# Mutating a minibinder against a plant autophagy-related protein

The target is an autophagy-related protein from Mesangiospermae, or possibly one domain of it.

Target sequence: MAKSSFKQEHDLEKRRAEASRIREKYPDRIPVIVEKSERSDIPNIDKKKYLVPADLTVGQFVYVIRKRIKLSAEKAIFIFVDNVLPPTGAIMSSIYDEKKDEDGFLYVTYSGENTFGDLNFV

Starting binder: SKKKEIIEEILKKLKKFVKDPNEFKKIEKELKNLEKEKTNIYVFIEKKSGEFEFEIVGANFNISFKAPSKEAEEEADKLADEIIKAVDKIKKQ

All structures and binding effects here are computed estimates that only experiments could confirm.

## Design 1

The binder with Ile45Val, Lys47Pro and Glu53Asp was predicted to bind much more strongly than the starting reference. Pro47, in a loop, rested against target Tyr26, whereas the lysine had no steady partner. Strand residue Val45 still only grazed the target, and the shorter Asp53 kept the salt bridge to target Arg68. Binder Glu46 also gained a salt bridge to target Lys49. The new contacts may explain the gain, though no mutation was tested alone. This design became the reference.

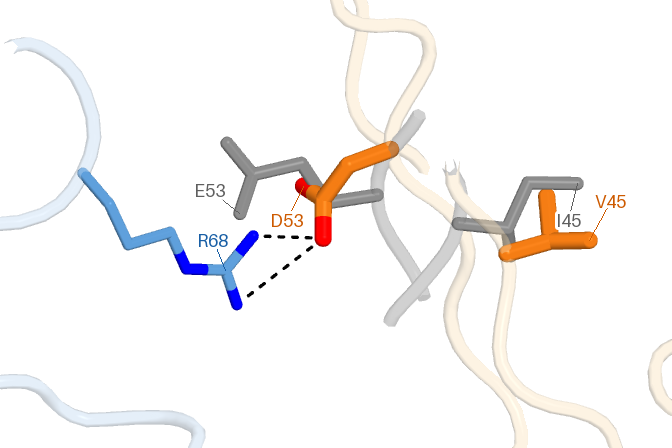
Glu53Asp and Ile45Val with target Arg68, the old binder overlaid on the new pose (old side chains gray, new orange, target blue). Each close-up shows one of several predicted models, with close polar atoms joined by dashes; the description keeps to bonds found in a majority of the models.

## Design 2

Status of Ile41Pro, Phe61Leu and Glu75Asp: predicted affinity improved greatly over the reference. Loop residue 41, previously without a steady contact, now lay against target Leu56, a nonpolar match for proline. Strand residue 61 lost a backbone hydrogen bond to target Lys67 and merely brushed it, while helix residue 75 stayed out of contact.

The pose shifted. Binder Tyr42 traded its packing on target Pro53, Leu56 and Gln60 for a backbone hydrogen bond to Arg29, while binder Val43 and Phe44 gained packing on target Val64 and Arg29, respectively. This reseating may have mattered more than any single side chain. All three mutations were carried into the new reference.

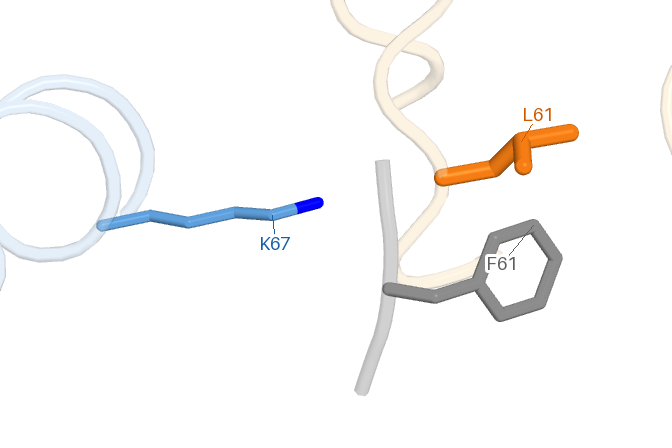
Phe61Leu with target Lys67.

## Design 3

For Ile84Gly, Lys85Arg and Val87Ala, the computed result was a large loss of binding relative to the reference, which was kept. In the reference's third helix, Ile84 and Lys85 leaned on target Tyr26, Lys85 also met Lys25, and Val87 skimmed Arg29. The variant could not be placed reliably. Glycine removes the side chain and destabilizes helices, so this patch may have lost support.

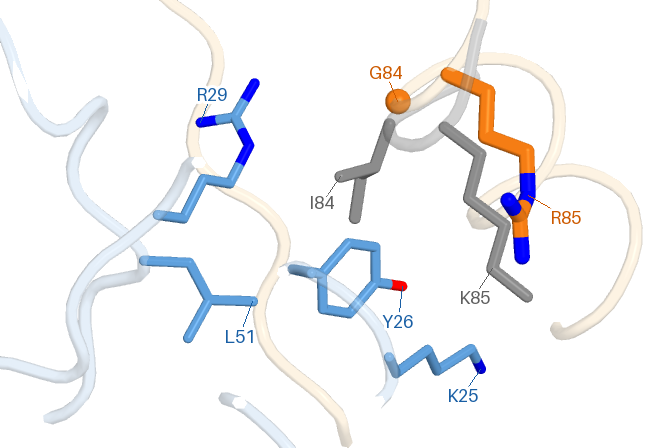
Lys85Arg and Ile84Gly with target Lys25, Tyr26, Arg29 and Leu51.

## Design 4

Val43Glu, Val45Arg and Asp81Val made the binder's predicted hold much looser, and the reference stood. On the first strand, Val43 had nestled against target Tyr50, Leu56 and Val64, and Val45 against Lys47 and Tyr50. Helix residue Asp81 had formed a salt bridge with target Lys25 and a hydrogen bond with Tyr26. No dependable pose emerged, plausibly because charges entered nonpolar contacts while a polar anchor disappeared.

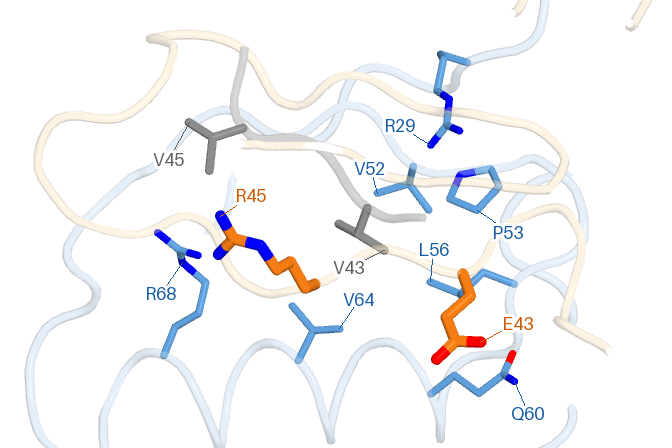
Val43Glu and Val45Arg overlaid on the reference pose, with target Arg29, Leu56 and Val64 among the residues drawn.

## Design 5

In silico, the affinity of the Asp53Asn, Glu55Lys and Lys92Gln variant fell far below the reference's, so it was dropped. On the second strand, Asp53 had paired with target Arg68, and Glu55 with Lys67 and Arg68. Helix residue Lys92 had paired with target Asp28. The new pose was uncertain, but neutralizing or reversing these charges probably removed their attraction.

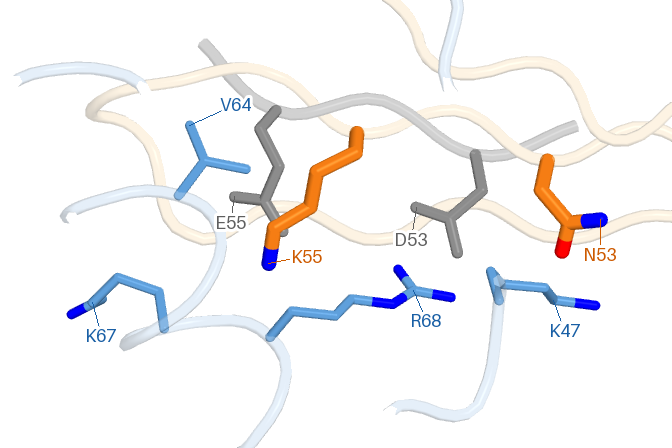
Glu55Lys and Asp53Asn with target Lys47, Val64, Lys67 and Arg68.

## Design 6

The Glu55Tyr, Asn60Val and Ile84Glu variant was predicted to bind far more weakly than the reference and was set aside. Its position on the target was unresolved. Tyrosine lacks Glu55's charge, and valine's side chain cannot hydrogen-bond with target Tyr63 and Lys67, the partners of loop residue Asn60. Glutamate may also suit the ring of target Tyr26 less well than Ile84 did.

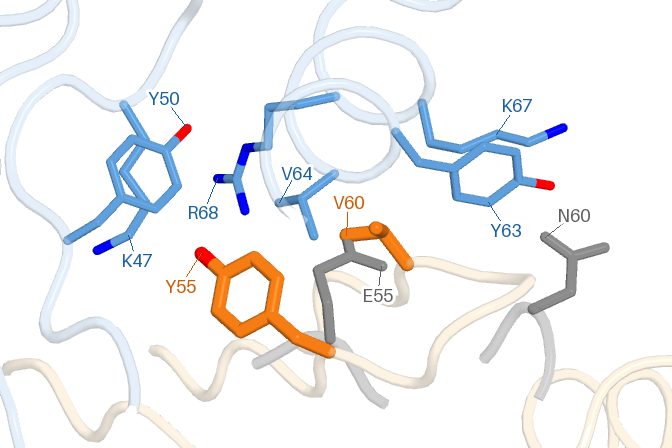
Glu55Tyr and Asn60Val with target residues including Tyr63, Val64, Lys67 and Arg68.

## Design 7

With Asn60Asp, Lys85Ala and Asp88His, modelled affinity was sharply diminished, leaving the reference unchanged. No trustworthy pose was found. Helix residue Asp88 had formed a salt bridge with target Arg29, despite lying near the like-charged Asp28. Histidine would give up that attraction, and Ala85 would offer less packing to target Lys25 and Tyr26. Asp60 could in principle attract target Lys67, so its role was unclear.

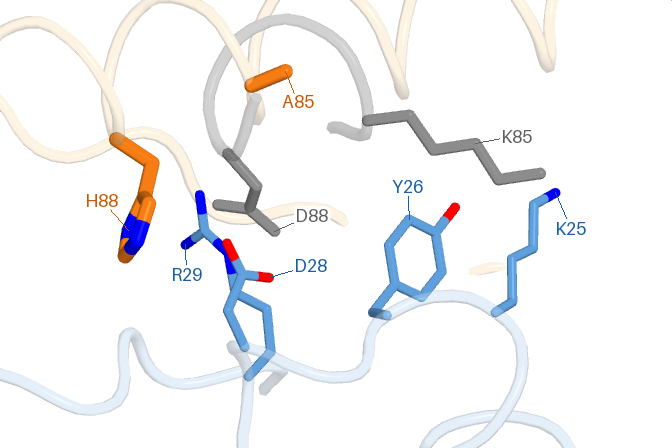
Asp88His and Lys85Ala with target Lys25, Tyr26, Asp28 and Arg29.

## Design 8

Phe44Tyr, Glu51Val and Leu61Gly gave a large predicted loss against the reference and were not kept. Binder Phe44 had rested on target Arg29 and Leu51, pairing backbone to backbone with the latter. Binder Glu51 had formed a salt bridge with target Lys47. With no reliable model, the added hydroxyl, the lost charge and a flexible glycine in the third strand all remained possible causes.

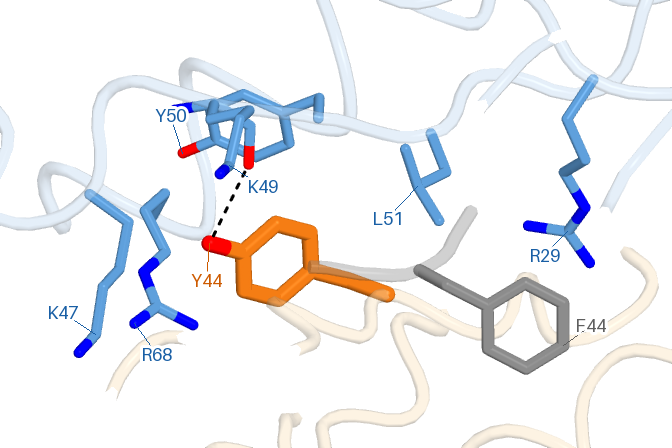
Phe44Tyr with target residues including Arg29, Tyr50 and Leu51.

## Design 9

The effect of Glu46Lys, Glu55Gln and Asn60Met was a far looser computed hold, so the reference remained. Loop residue Glu46 had engaged target Lys49 through packing, a backbone hydrogen bond and a salt bridge. The variant's placement was doubtful. Lys46 would likely repel that partner, while Gln55 and Met60 would forgo charge pairing and hydrogen bonding around target Lys67.

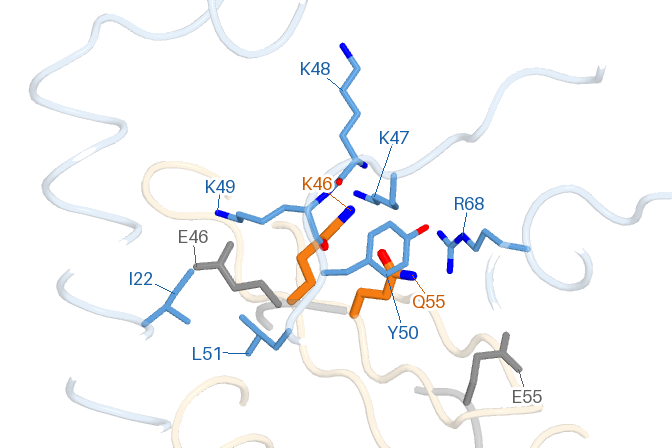
Glu46Lys and Glu55Gln with target residues including Lys47, Lys49 and Arg68.

## Design 10

In silico, Glu46Tyr, Glu55Val and Lys85Leu lowered affinity steeply relative to the reference, which was retained. In a shifted pose, Tyr46 left target Lys49 to lie against Lys47, Tyr50 and Arg68. Val55 kept its contact with target Val64 but had no salt bridges, and Leu85 kept only target Tyr26. Binder Tyr42 returned to the packing it had in Design 1, and the contacts that binder Val43 and Phe44 had gained in Design 2 vanished. New packing apparently did not make up for the lost polar contacts.

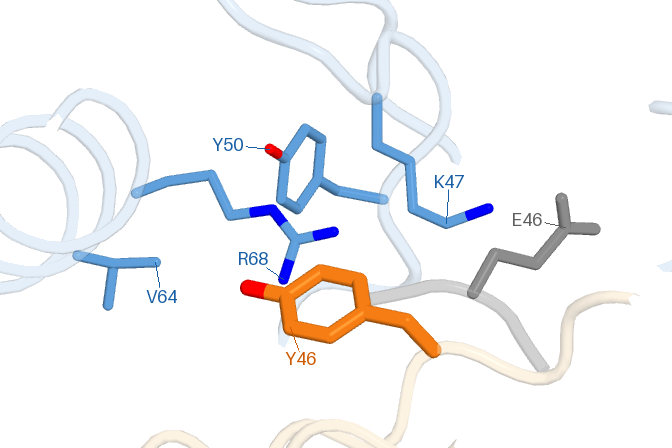
Glu46Tyr with target Lys47, Tyr50, Val64 and Arg68, the old binder overlaid on the new pose.

## Design 11

Binding of the Tyr42Trp, Pro47Arg and Lys92His variant was predicted to be much weaker than the reference's, and it was discarded. Binder Tyr42 had bonded to target Arg29 through its backbone, and Pro47 by then only brushed target Tyr26 and Leu51, so these contacts explain little. The pose was indeterminate. A less rigid loop, or a weakened pairing of binder residue 92 with target Asp28, may have contributed.

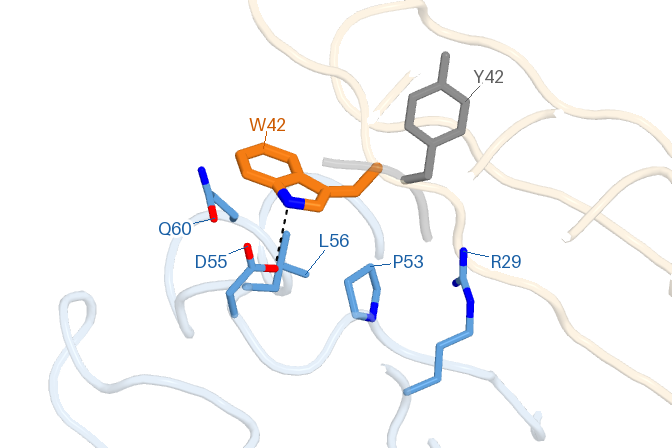
Tyr42Trp with target Arg29, Pro53, Asp55, Leu56 and Gln60.

## Design 12

Status of Glu46Lys, Glu51Ala and Asp81Ser: predicted affinity dropped heavily, and the reference stayed. These binder acids had paired with target Lys49, Lys47 and Lys25, respectively. No credible pose was obtained, consistent with a binder that needs negative charge opposite those lysines.

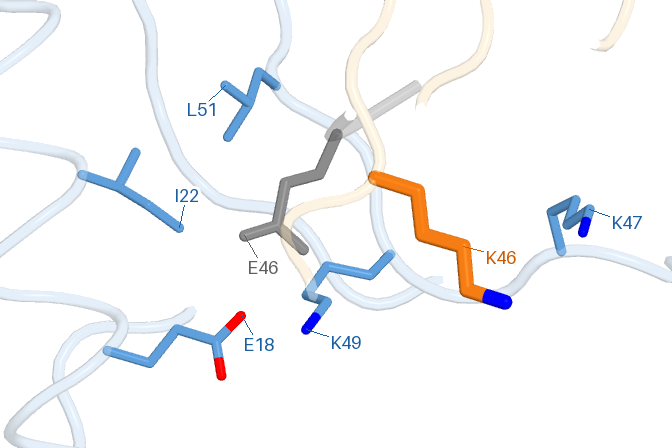
Glu46Lys with target Glu18, Ile22, Lys47, Lys49 and Leu51.

## Design 13

For Glu46Thr, Asp53Trp and Lys92Ile, the modelled result was a major loss relative to the reference, so none was adopted. The binding arrangement was unclear. Removing Asp53 might relieve repulsion from nearby target Asp46, but the uncharged replacements could not sustain the salt bridges to target Lys49, Arg68 and Asp28.

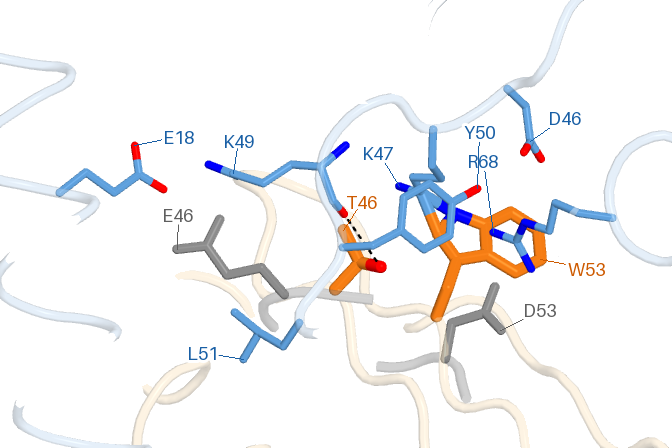
Glu46Thr and Asp53Trp with target residues including Asp46, Lys49 and Arg68.

## Design 14

Glu46Asp, Glu51Leu and Asp88Asn greatly loosened the predicted hold and were not carried forward. The complex could not be modelled with confidence. Asp46 kept the charge that had faced target Lys49, but with less reach. Binder Leu51 and Asn88 lacked the charges that had paired with target Lys47 and Arg29, so the shortening alone could not be blamed.

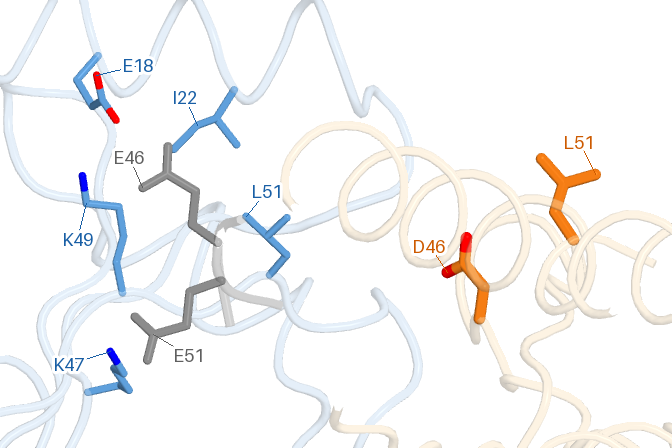
Glu46Asp and Glu51Leu overlaid on the reference pose, with target residues including Lys47 and Lys49.

## Design 15

In silico, the Phe44Lys, Lys85Glu and Val87Ile variant declined markedly in affinity, and the reference held. No convincing pose resulted. Lys44 would replace the ring beside target Leu51 and Arg29 with a positive charge, probably a poor match for both. Glu85 might attract target Lys25 but pack differently on Tyr26, and binder residue 87 had been only marginally involved.

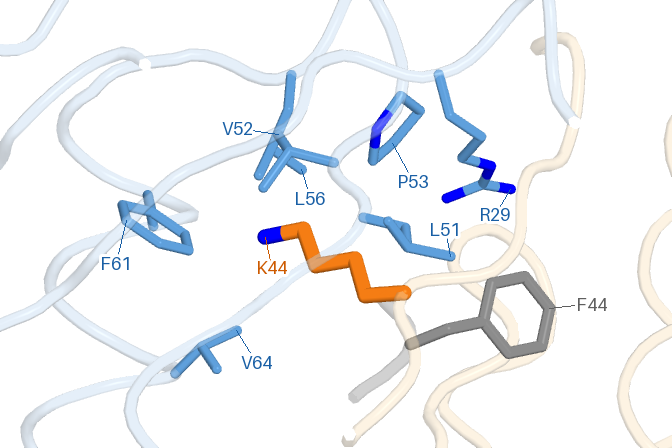
Phe44Lys overlaid on the reference pose, with target residues including Arg29, Leu51 and Val52.

## Design 16

The Glu46Asp, Glu55Arg and Ile84Val variant was expected to bind far more weakly than the reference and was not retained. Its pose was unreliable. Arg55 would face target Lys67 and Arg68 with like charge, a plausible cause, although the shorter Asp46 and Val84 might also have reached target Lys49 and Tyr26 less well.

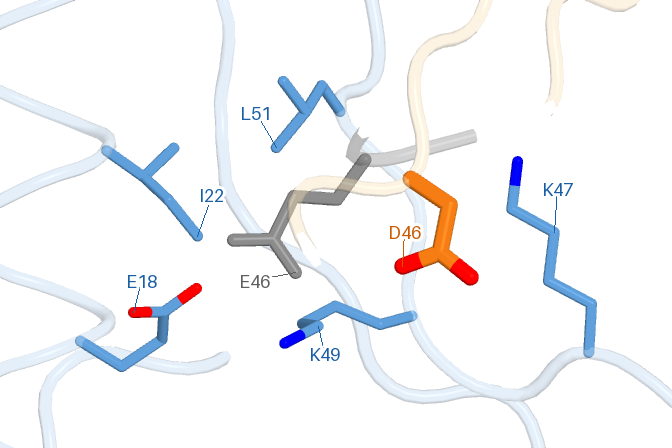
Glu46Asp with target Glu18, Ile22, Lys47, Lys49 and Leu51.

## What this target wants from a binder

Design 2 was the best overall, carrying Ile41Pro, Ile45Val, Lys47Pro, Glu53Asp, Phe61Leu and Glu75Asp. Its interface was modelled confidently, and its predicted binding far exceeded the starting binder's.

Final binder: SKKKEIIEEILKKLKKFVKDPNEFKKIEKELKNLEKEKTNPYVFVEPKSGEFDFEIVGANLNISFKAPSKEAEEDADKLADEIIKAVDKIKKQ

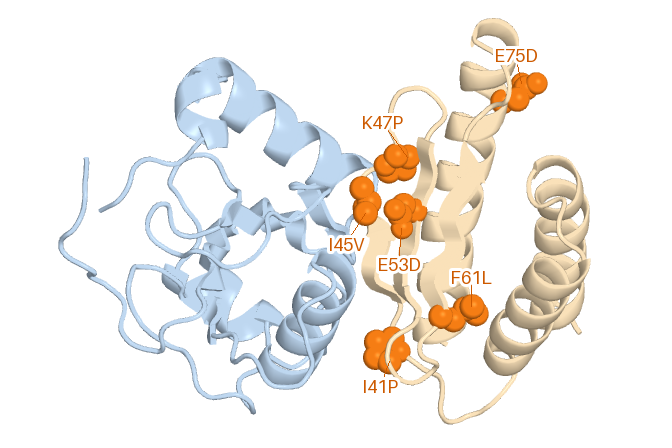
The final complex, with the target pale blue, the binder pale orange and side chains that differ from the start as orange spheres.

The predictions favor a nonpolar stretch of binder Pro41, Val43, Phe44 and Val45 against target Tyr50, Leu51, Leu56 and Val64. Backbone hydrogen bonds from binder residues 44 and 46 to target Leu51 and Lys49 align it with the target's strand.

Around that core, they favor acids opposite the target's basic residues: binder Glu46 with Lys49, Glu51 with Lys47, Asp53 with Arg68, Glu55 with Lys67 and Arg68, Asp81 with Lys25, and Asp88 with Arg29. Binder Lys92 complements target Asp28, Asn60 hydrogen-bonds to target Tyr63 and Lys67, and Ile84 and Lys85 cover target Tyr26.

Because mutations always came in groups, each position's importance remains an inference. Taken together, the predictions argue against putting charges into the nonpolar stretch, trimming the helix side chains on target Tyr26, and neutralizing or reversing the salt-bridge partners.